# Nanobody design against a bacterial YokE-like PH domain-containing protein

Target sequence: MIPRSCKAYYYGGLPFKGTRRKGRLWVEGETLCFNVQEGKGGEKIDLRIPFSKMEKIFLTRDNYYGTDTTLFNLTFQDEDGESFTLRFAPVAIIPRRRIALQKRWFDYLASLISSGGNVSPLSTR

Starting nanobody, numbered sequentially: EVQLQASGGGLVQPGGSLRLSCAASGITQRFDLMSWYRQAPGKQREVVATIVSEYAKDYQDSVEGRFTISRDMAKNTVYLQMNSLKPEDTAVYFCNAVILGRTRQEYWGQGTQVTVSS

Predicted structure:
């Protein structure tokens, strides 16, 4: 049931400078991972978020560069109790495949956050 | 009144290790970003590593796998563990901390020299 590794855009949620970044999103053990695959200019984001630190996931629709984009938003709590909301969208050439990848990732991550598997759609937002 | 004090530099042979420390004083609130920069002679200052949390870090390509940025929130201190040092790592290293609000408040420490030579 774990989604296969995929390319994804990171649209923000951490105080790193810059525009959206393209990288690879995958699961490793009980950790959600993302890194920039083409880190030029000396900055290469490396995200390793334990499942136990994930608090909430929800979808938003935002306009980026004149294009409506559906993002999944993942809130995690860091080691000090500060919360951050990461924003991602999987990459695929075919829009139908992108939607399917997004649903697979969203459903998987939402299942990890739910406390008993009987989570209503509102409790995963 | 906010002061960042960097230490831990020195002379080391290639392949060696150093640990840099940067302690903040005059402030008790969390920094949003803490970074290490370096500047070699005749070069522009460049970011080496940045930490937002232990789960979210950013490294320059040339140091990934060799350097580790970390922090101790109780001591308001950021560290840079530098392993497998190369002559190309020779530079003055500076710590930097940022508080984000209506404006970006940025603080710099004094440099600490790192020299890698045989």
């Amino acid at each position: 049931m774990i989604p296969r590794s995929c390319k994804a855009y990171y649209y923000g949620g951490l105080p790193f400078k810059g525009t959206r970044r393209k990288g690879r999103l995958w699961v490793e053990g009980e950790t959600l991972c993302f890194n920039v695959q083409e880190g030029k200019g000396g900055e290469k984001i490396d995200l390793r978020i334990p499942f136990s630190k994930m608090e909430k996931i929800f979808l938003t629709r935002d306009n980026y560069y004149g294009t409506d984009t559906t993002l999944f938003n993942l809130t995690f709590q860091d080691e000090d109790g500060e919360s951050f909301t990461l924003r991602f969208a999987p990459v695929a050439i075919i829009p139908r495949r992108r939607i399917a990848l997004q649903k697979r990732w969203f459903d998987y991550l939402a299942s990890l956050i739910s406390s008993g598997g009987n989570v209503s759609p509102l409790s995963t937002r | 009144e906010v002061q960042l004090q960097a230490s831990g530099g020195g002379l080391v042979q290639p392949g060696g290790s150093l640990r840099l420390s940067c302690a903040a004083s005059g402030i008790t609130q969390r920094f949003d970003l803490m970074s290490w920069y370096r500047q070699a002679p005749g070069k522009q200052r460049e970011v080496v590593a940045t930490i937002v949390s232990e789960y979210a870090k950013d490294y320059q390509d040339s140091v990934e796998g060799r350097f580790t940025i970390s922090r101790d929130m109780a001591k308001n201190t950021v560290y840079l563990q530098m392993n497998s040092l190369k002559p190309e790592d020779t530079a003055v290293y500076f710590c930097n901390a940022v508080i984000l609000g209506r404006t970006r408040q940025e603080y710099w420490g004094q440099g600490t020299q790192v020299t890698v030579s045989s």

All structures and changes in binding described here are computational predictions, not observations.

## CDR2 and the target's strands

Round 1 makes Y55I in the nanobody. Tyr55 shares a backbone hydrogen bond with the target's Arg48 and lies against its Pro50, Lys53, Phe76 and Asp78. The substitution is predicted to be severely damaging, with no reliable bound structure. Short, branched isoleucine probably fits poorly where the flat ring lay.

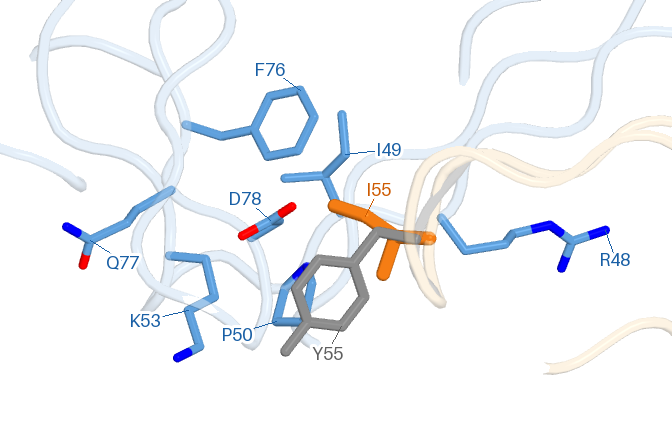
Y55I overlaid on the earlier pose near target Arg48, Pro50 and Phe76, with the old side chain gray, the new one orange and target residues blue. The close-ups each come from a single predicted structure, whose polar contacts are dashed; the text counts only contacts that most of the models share.

Round 2 tries S53D, at a serine resting against the target's Asp78. Predicted affinity is far lower, and the complex cannot be modelled with confidence. Both the extra bulk and a negative charge beside another carboxylate could be responsible.

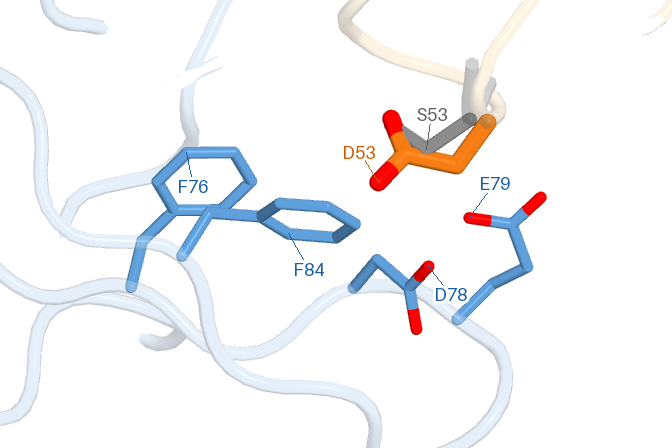
S53D overlaid on the earlier pose beside target Asp78 and Glu79.

Round 3 introduces Y59V where the nanobody's backbone hydrogen-bonds to that of the target's Lys44. This is expected to reduce affinity sharply, and the binding mode becomes uncertain. Valine can make the same backbone bond, so the contacts do not explain the loss.

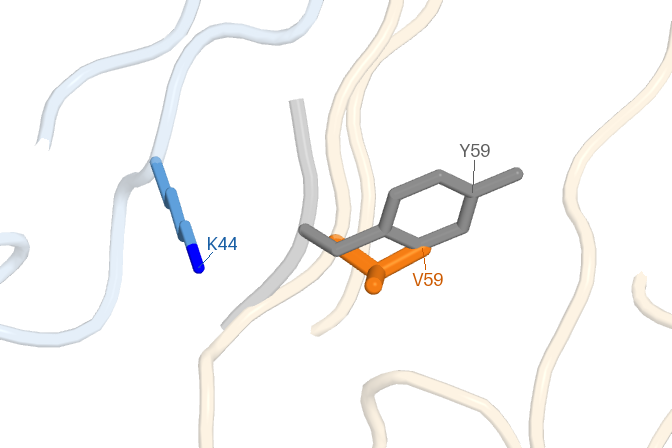
Y59V overlaid on the earlier pose next to target Lys44.

## The hydrophobic patch and the acidic loop

Round 4 combines L33G+S53K. The nanobody's Leu33 covers target Pro15, while its Ser53 meets target Asp78. The pair is predicted to be highly deleterious and yields no dependable pose. Glycine removes a nonpolar contact, and lysine may be too long despite its complementary charge, but their effects cannot be separated.

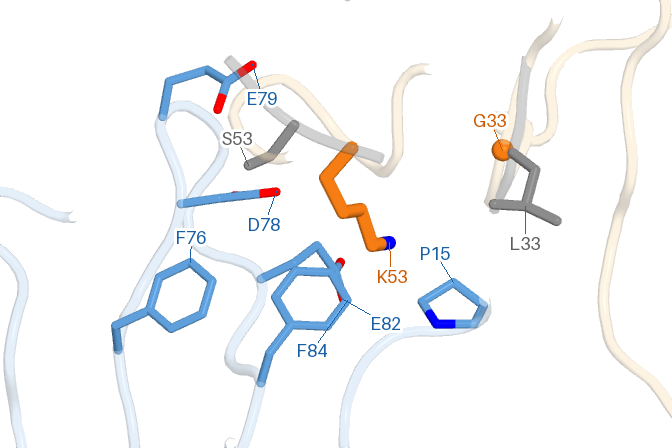
L33G+S53K overlaid on the earlier pose near target Pro15 and Asp78.

In round 5, V52M replaces a valine nestled among the target's Pro15, Phe16 and Phe84. Predicted affinity falls steeply, with no trustworthy placement of the nanobody. Methionine is also nonpolar, which suggests that this patch selects for size and shape as well.

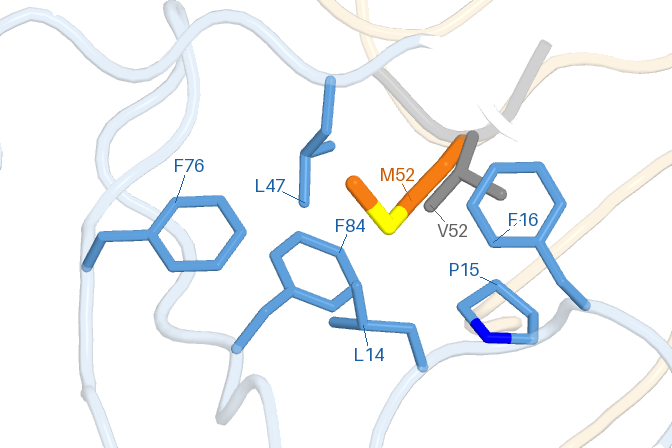
V52M among target Pro15, Phe16 and Phe84.

Round 6 pairs V52N+K57H, changing the same valine and a lysine whose backbone bonds to that of target Asp46. Together they are predicted to be very damaging, and no convincing complex emerges. A polar amide is probably ill suited to the hydrophobic patch, though histidine may share the blame.

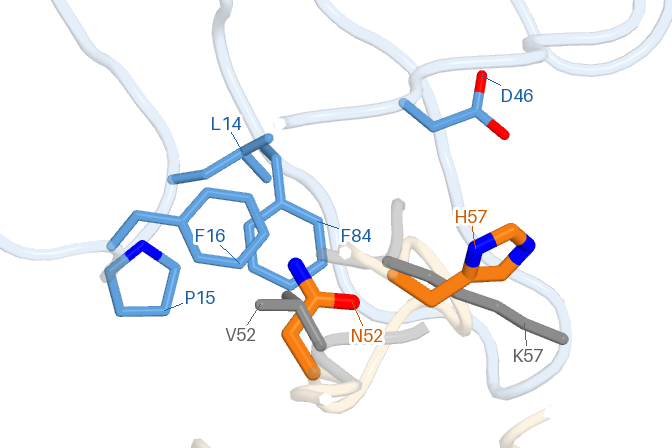
V52N+K57H overlaid on the earlier pose near target Phe16, Phe84 and Asp46.

Round 7 makes R30K in CDR1. Arg30 forms salt bridges with the target's Asp78 and Asp80 and leans on its Glu82. Predicted affinity is lower. Lysine retains only Asp80, and the nanobody's Asp32 now sits near the like-charged target Glu82. Arginine's broad guanidinium group likely spans neighboring carboxylates better than lysine's single amine.

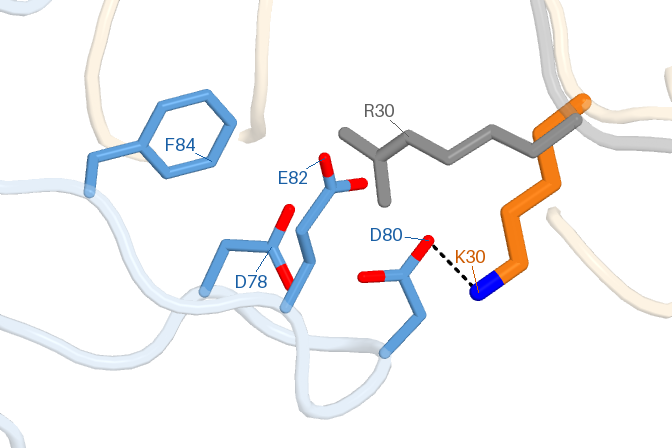
R30K beside target Asp78, Asp80 and Glu82.

Round 8 tests V52P, again at the valine touching target Pro15, Phe16 and Phe84. A large loss of affinity is predicted, without a credible pose. Proline is close to valine in size, but its ring restricts the backbone and may distort CDR2.

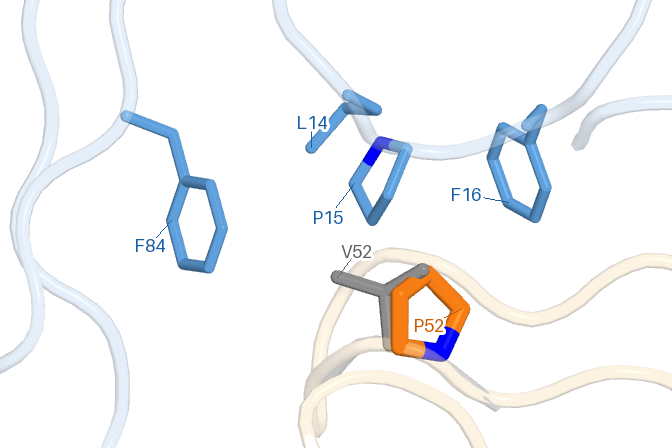
V52P overlaid on the earlier pose against target Pro15, Phe16 and Phe84.

Round 9 joins D32L+S53T. The nanobody's Asp32 only grazes target Pro15, and its Ser53 lies against target Asp78. The combination is expected to reduce affinity. Leu32 now rests on Pro15, and Thr53 adds target Phe84, but the nanobody's Ala56 leaves target Leu14 and its Asp58 leaves target Phe16. The new contacts may come at the price of shifting CDR2, though neither substitution is isolated.

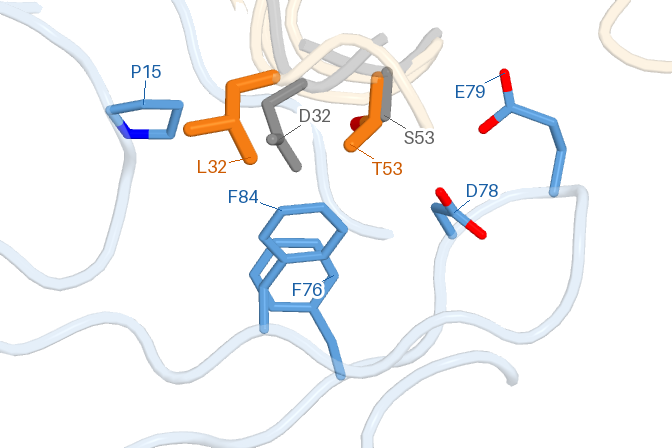
D32L+S53T near target Pro15, Asp78 and Phe84.

## The backbone pairing along CDR2

Round 10 applies Y59N to the tyrosine whose backbone pairs with target Lys44. It is predicted to be strongly deleterious, leaving the docking unresolved. With valine faring similarly, the ring may support the nanobody's own structure here, something the interface contacts cannot show.

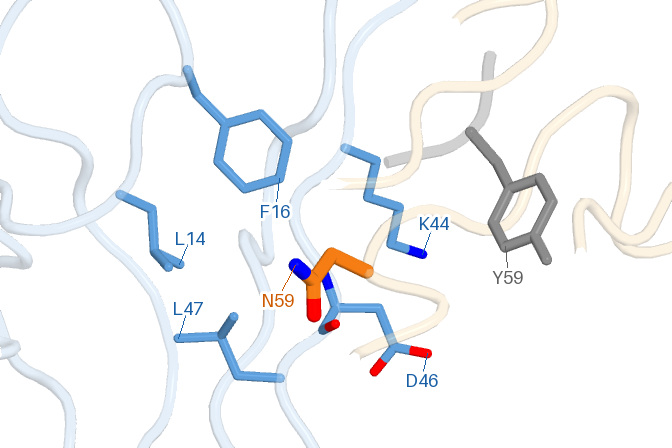
Y59N overlaid on the earlier pose near target Lys44 and Asp46.

Round 11 brings together Y55N+D58S. Tyr55 pairs with target Arg48 and covers the surface around Pro50 and Phe76. The nanobody's Asp58 touches target Phe16, hydrogen-bonds to the backbone of Lys44 and Ile45, and forms a salt bridge with Arg21, but also lies near the target's negative Glu43. The pair is predicted to be advantageous and becomes the working design.

Asn55 keeps the backbone pairing and the Phe76 contact, and adds a hydrogen bond to the Arg48 backbone, while covering less surface. Ser58 gives up the salt bridge and the bonds to the target's backbone, stays against Phe16 and hydrogen-bonds to Glu43. Replacing repulsion with a hydrogen bond plausibly helps, although this round cannot assign credit. Elsewhere, the nanobody's Ala56 loses target Leu14, and its Asp61 approaches the like-charged target Glu38.

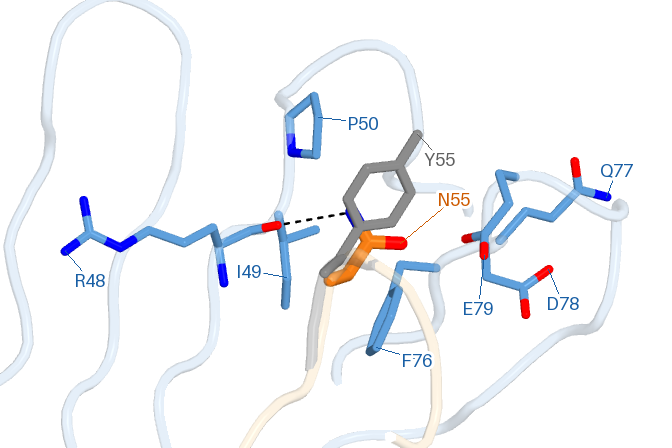
Y55N beside target Arg48, Pro50 and Phe76.

## Around the target's Pro15 and Phe16

Round 12 adds Q29E+L33Y to the new working design. Gln29 has no lasting contact with the target, whereas Leu33 sits on target Pro15. Predicted affinity is much lower. Glu29 stays uninvolved, Tyr33 still meets Pro15, and the nanobody's Asp32 settles against it too. However, Asn55 loses target Phe76 and Ser58 loses its bond to target Glu43, suggesting that CDR2 has shifted.

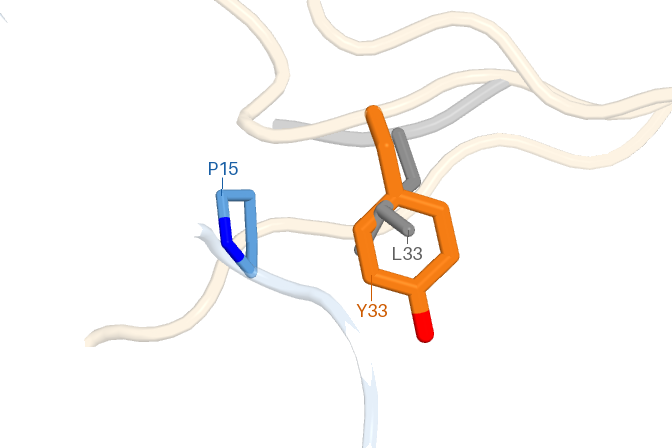
L33Y against target Pro15.

Round 13 makes S53V at the serine adjoining target Asp78. The substitution is predicted to be severely damaging, and no pose is well supported. Every replacement tried here, alone or paired, is larger than serine, so limited room is a reasonable inference. Valine also lacks a hydroxyl to suit the polar surroundings.

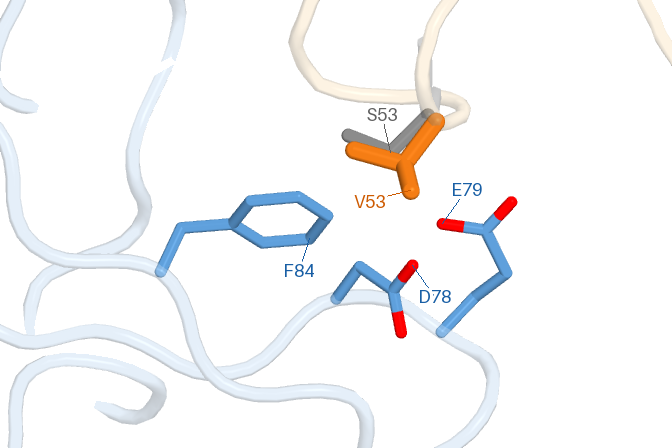
S53V overlaid on the earlier pose near target Asp78, Glu79 and Phe84.

Round 14 combines V52F+K57M, altering the valine in the target's Pro15, Phe16 and Phe84 patch and the lysine paired with target Asp46. This is expected to reduce affinity greatly, and the modelled complex is unreliable. Phenylalanine may overfill the patch, while methionine removes a positive charge near an aspartate. Either could account for the result.

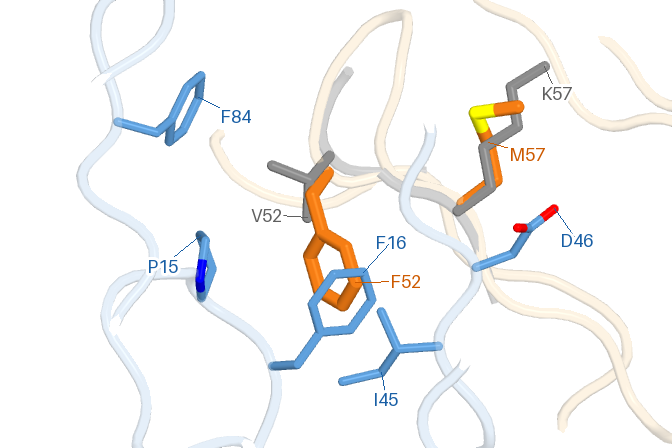
V52F+K57M overlaid on the earlier pose near target Phe16, Phe84 and Asp46.

Round 15 takes L33Y alone, replacing the leucine on target Pro15. Predicted affinity is again far lower, so round 12's loss does not require Q29E. Tyr33 keeps the proline contact, but the nanobody's Val47 and Ser58 lose their respective packing and hydrogen bond with target Glu43. The larger ring probably nudges the partners out of alignment.

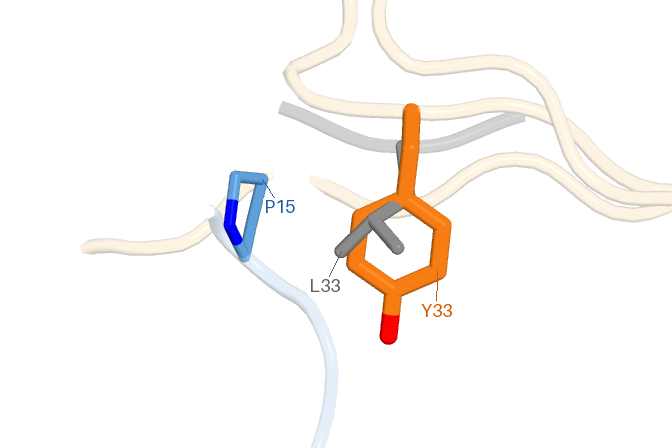
L33Y, as a single substitution, next to target Pro15.

## CDR3 and the CDR2 strand

Round 16 introduces Q105R in CDR3, where the glutamine makes no persistent target contact. It is predicted to be beneficial and joins the working design. Arg105 makes no persistent contact either, so the interface offers no direct explanation. An effect on loop conformation or overall charge is conceivable.

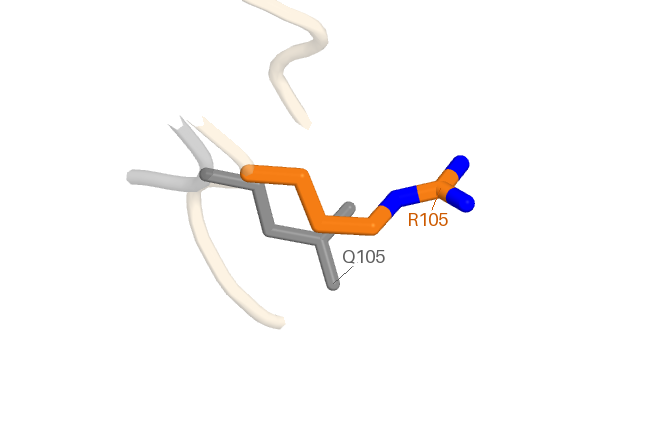
Q105R, with no target residue close enough to be drawn.

Round 17 tests K57H by itself, at the lysine whose backbone pairs with target Asp46. It is predicted to be highly deleterious, with no dependable binding mode, so histidine may also have contributed in round 6. The known contact involves only backbone and does not explain this. Lysine's charge or flexibility may matter near the aspartate.

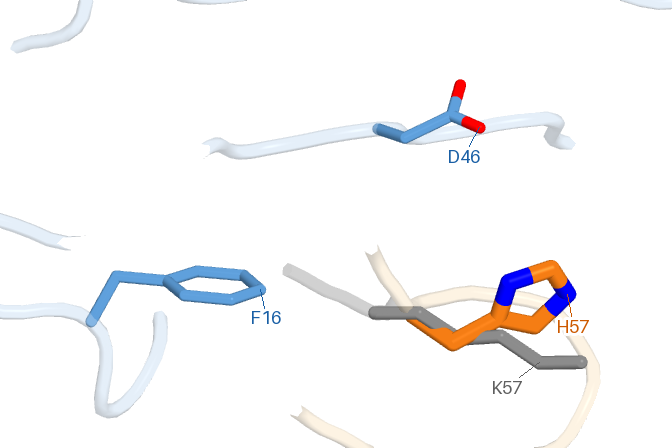
K57H near target Phe16 and Asp46.

Round 18 makes N55Y, returning to the starting residue. Asn55 hydrogen-bonds to the backbone of target Arg48 and touches target Phe76. The substitution is expected to enhance affinity and is kept. Tyr55 preserves the backbone pairing and lies across the target's Pro50, Lys53, Phe76, Asp78 and Glu79, while the nanobody's Asp61 gains contact with target Lys44. The ring's wider coverage likely outweighs asparagine's extra hydrogen bond. This also points to D58S as the source of round 11's gain, although it was never tried alone.

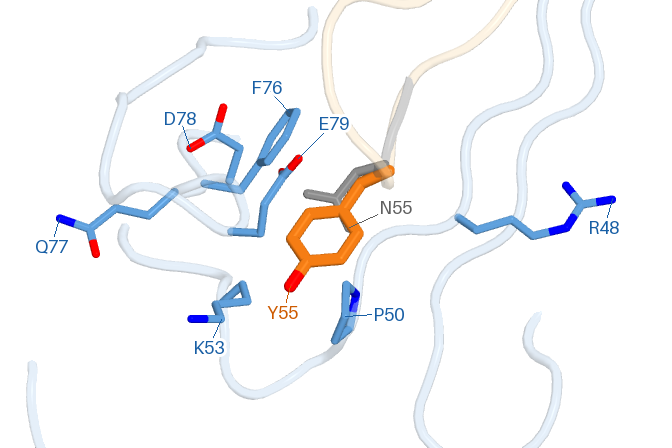
N55Y among target Arg48, Pro50, Lys53, Phe76 and Asp78.

## The resulting design

The best design overall carries D58S+Q105R. Its predicted affinity is much higher than that of the starting nanobody, and its interface is modelled with confidence.

Final sequence: EVQLQASGGGLVQPGGSLRLSCAASGITQRFDLMSWYRQAPGKQREVVATIVSEYAKSYQDSVEGRFTISRDMAKNTVYLQMNSLKPEDTAVYFCNAVILGRTRREYWGQGTQVTVSS

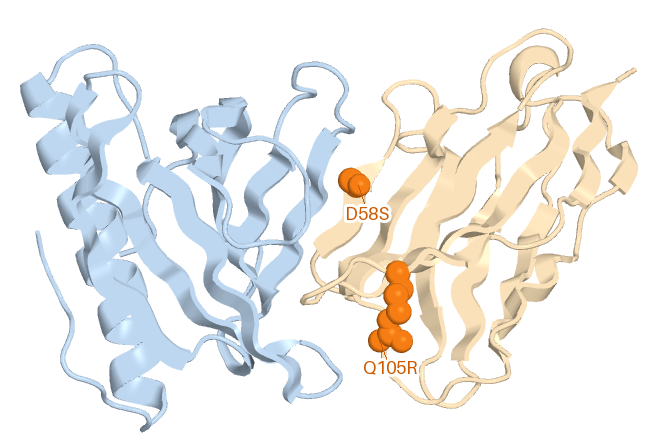
The whole final complex, with the target pale blue, the nanobody pale orange and the side chains that differ from the start as orange spheres.

## What this target wants from a binder

The predictions favor an interface built on CDR2, with binder positions 55, 57 and 59 pairing through their backbones with the target's Arg48, Asp46 and Lys44. Side chains matter here too: tyrosine is preferred at 55 for its broad packing, and tyrosine at 59 and lysine at 57 for less evident reasons. At 58, a small neutral hydrogen-bonding residue appears to suit target Glu43 better than an acid.

The target's Pro15, Phe16 and Phe84 patch favors aliphatic side chains of the right size, with valine at binder position 52 and leucine at 33. Beside target Asp78, position 53 does best as a small serine.

The target's acidic loop favors arginine at binder position 30. The binder's framework Arg71 also forms salt bridges with that loop, as its Asp61 and Glu64 do with target Lys44, though these positions were not varied. Arg105 is favored without a direct contact.

The predictions argue against added bulk at binder positions 33, 52 and 53, proline at 52, histidine at 57, and removing the ring at 55 or 59. A new local contact deserves caution when it comes with lost contacts along CDR2.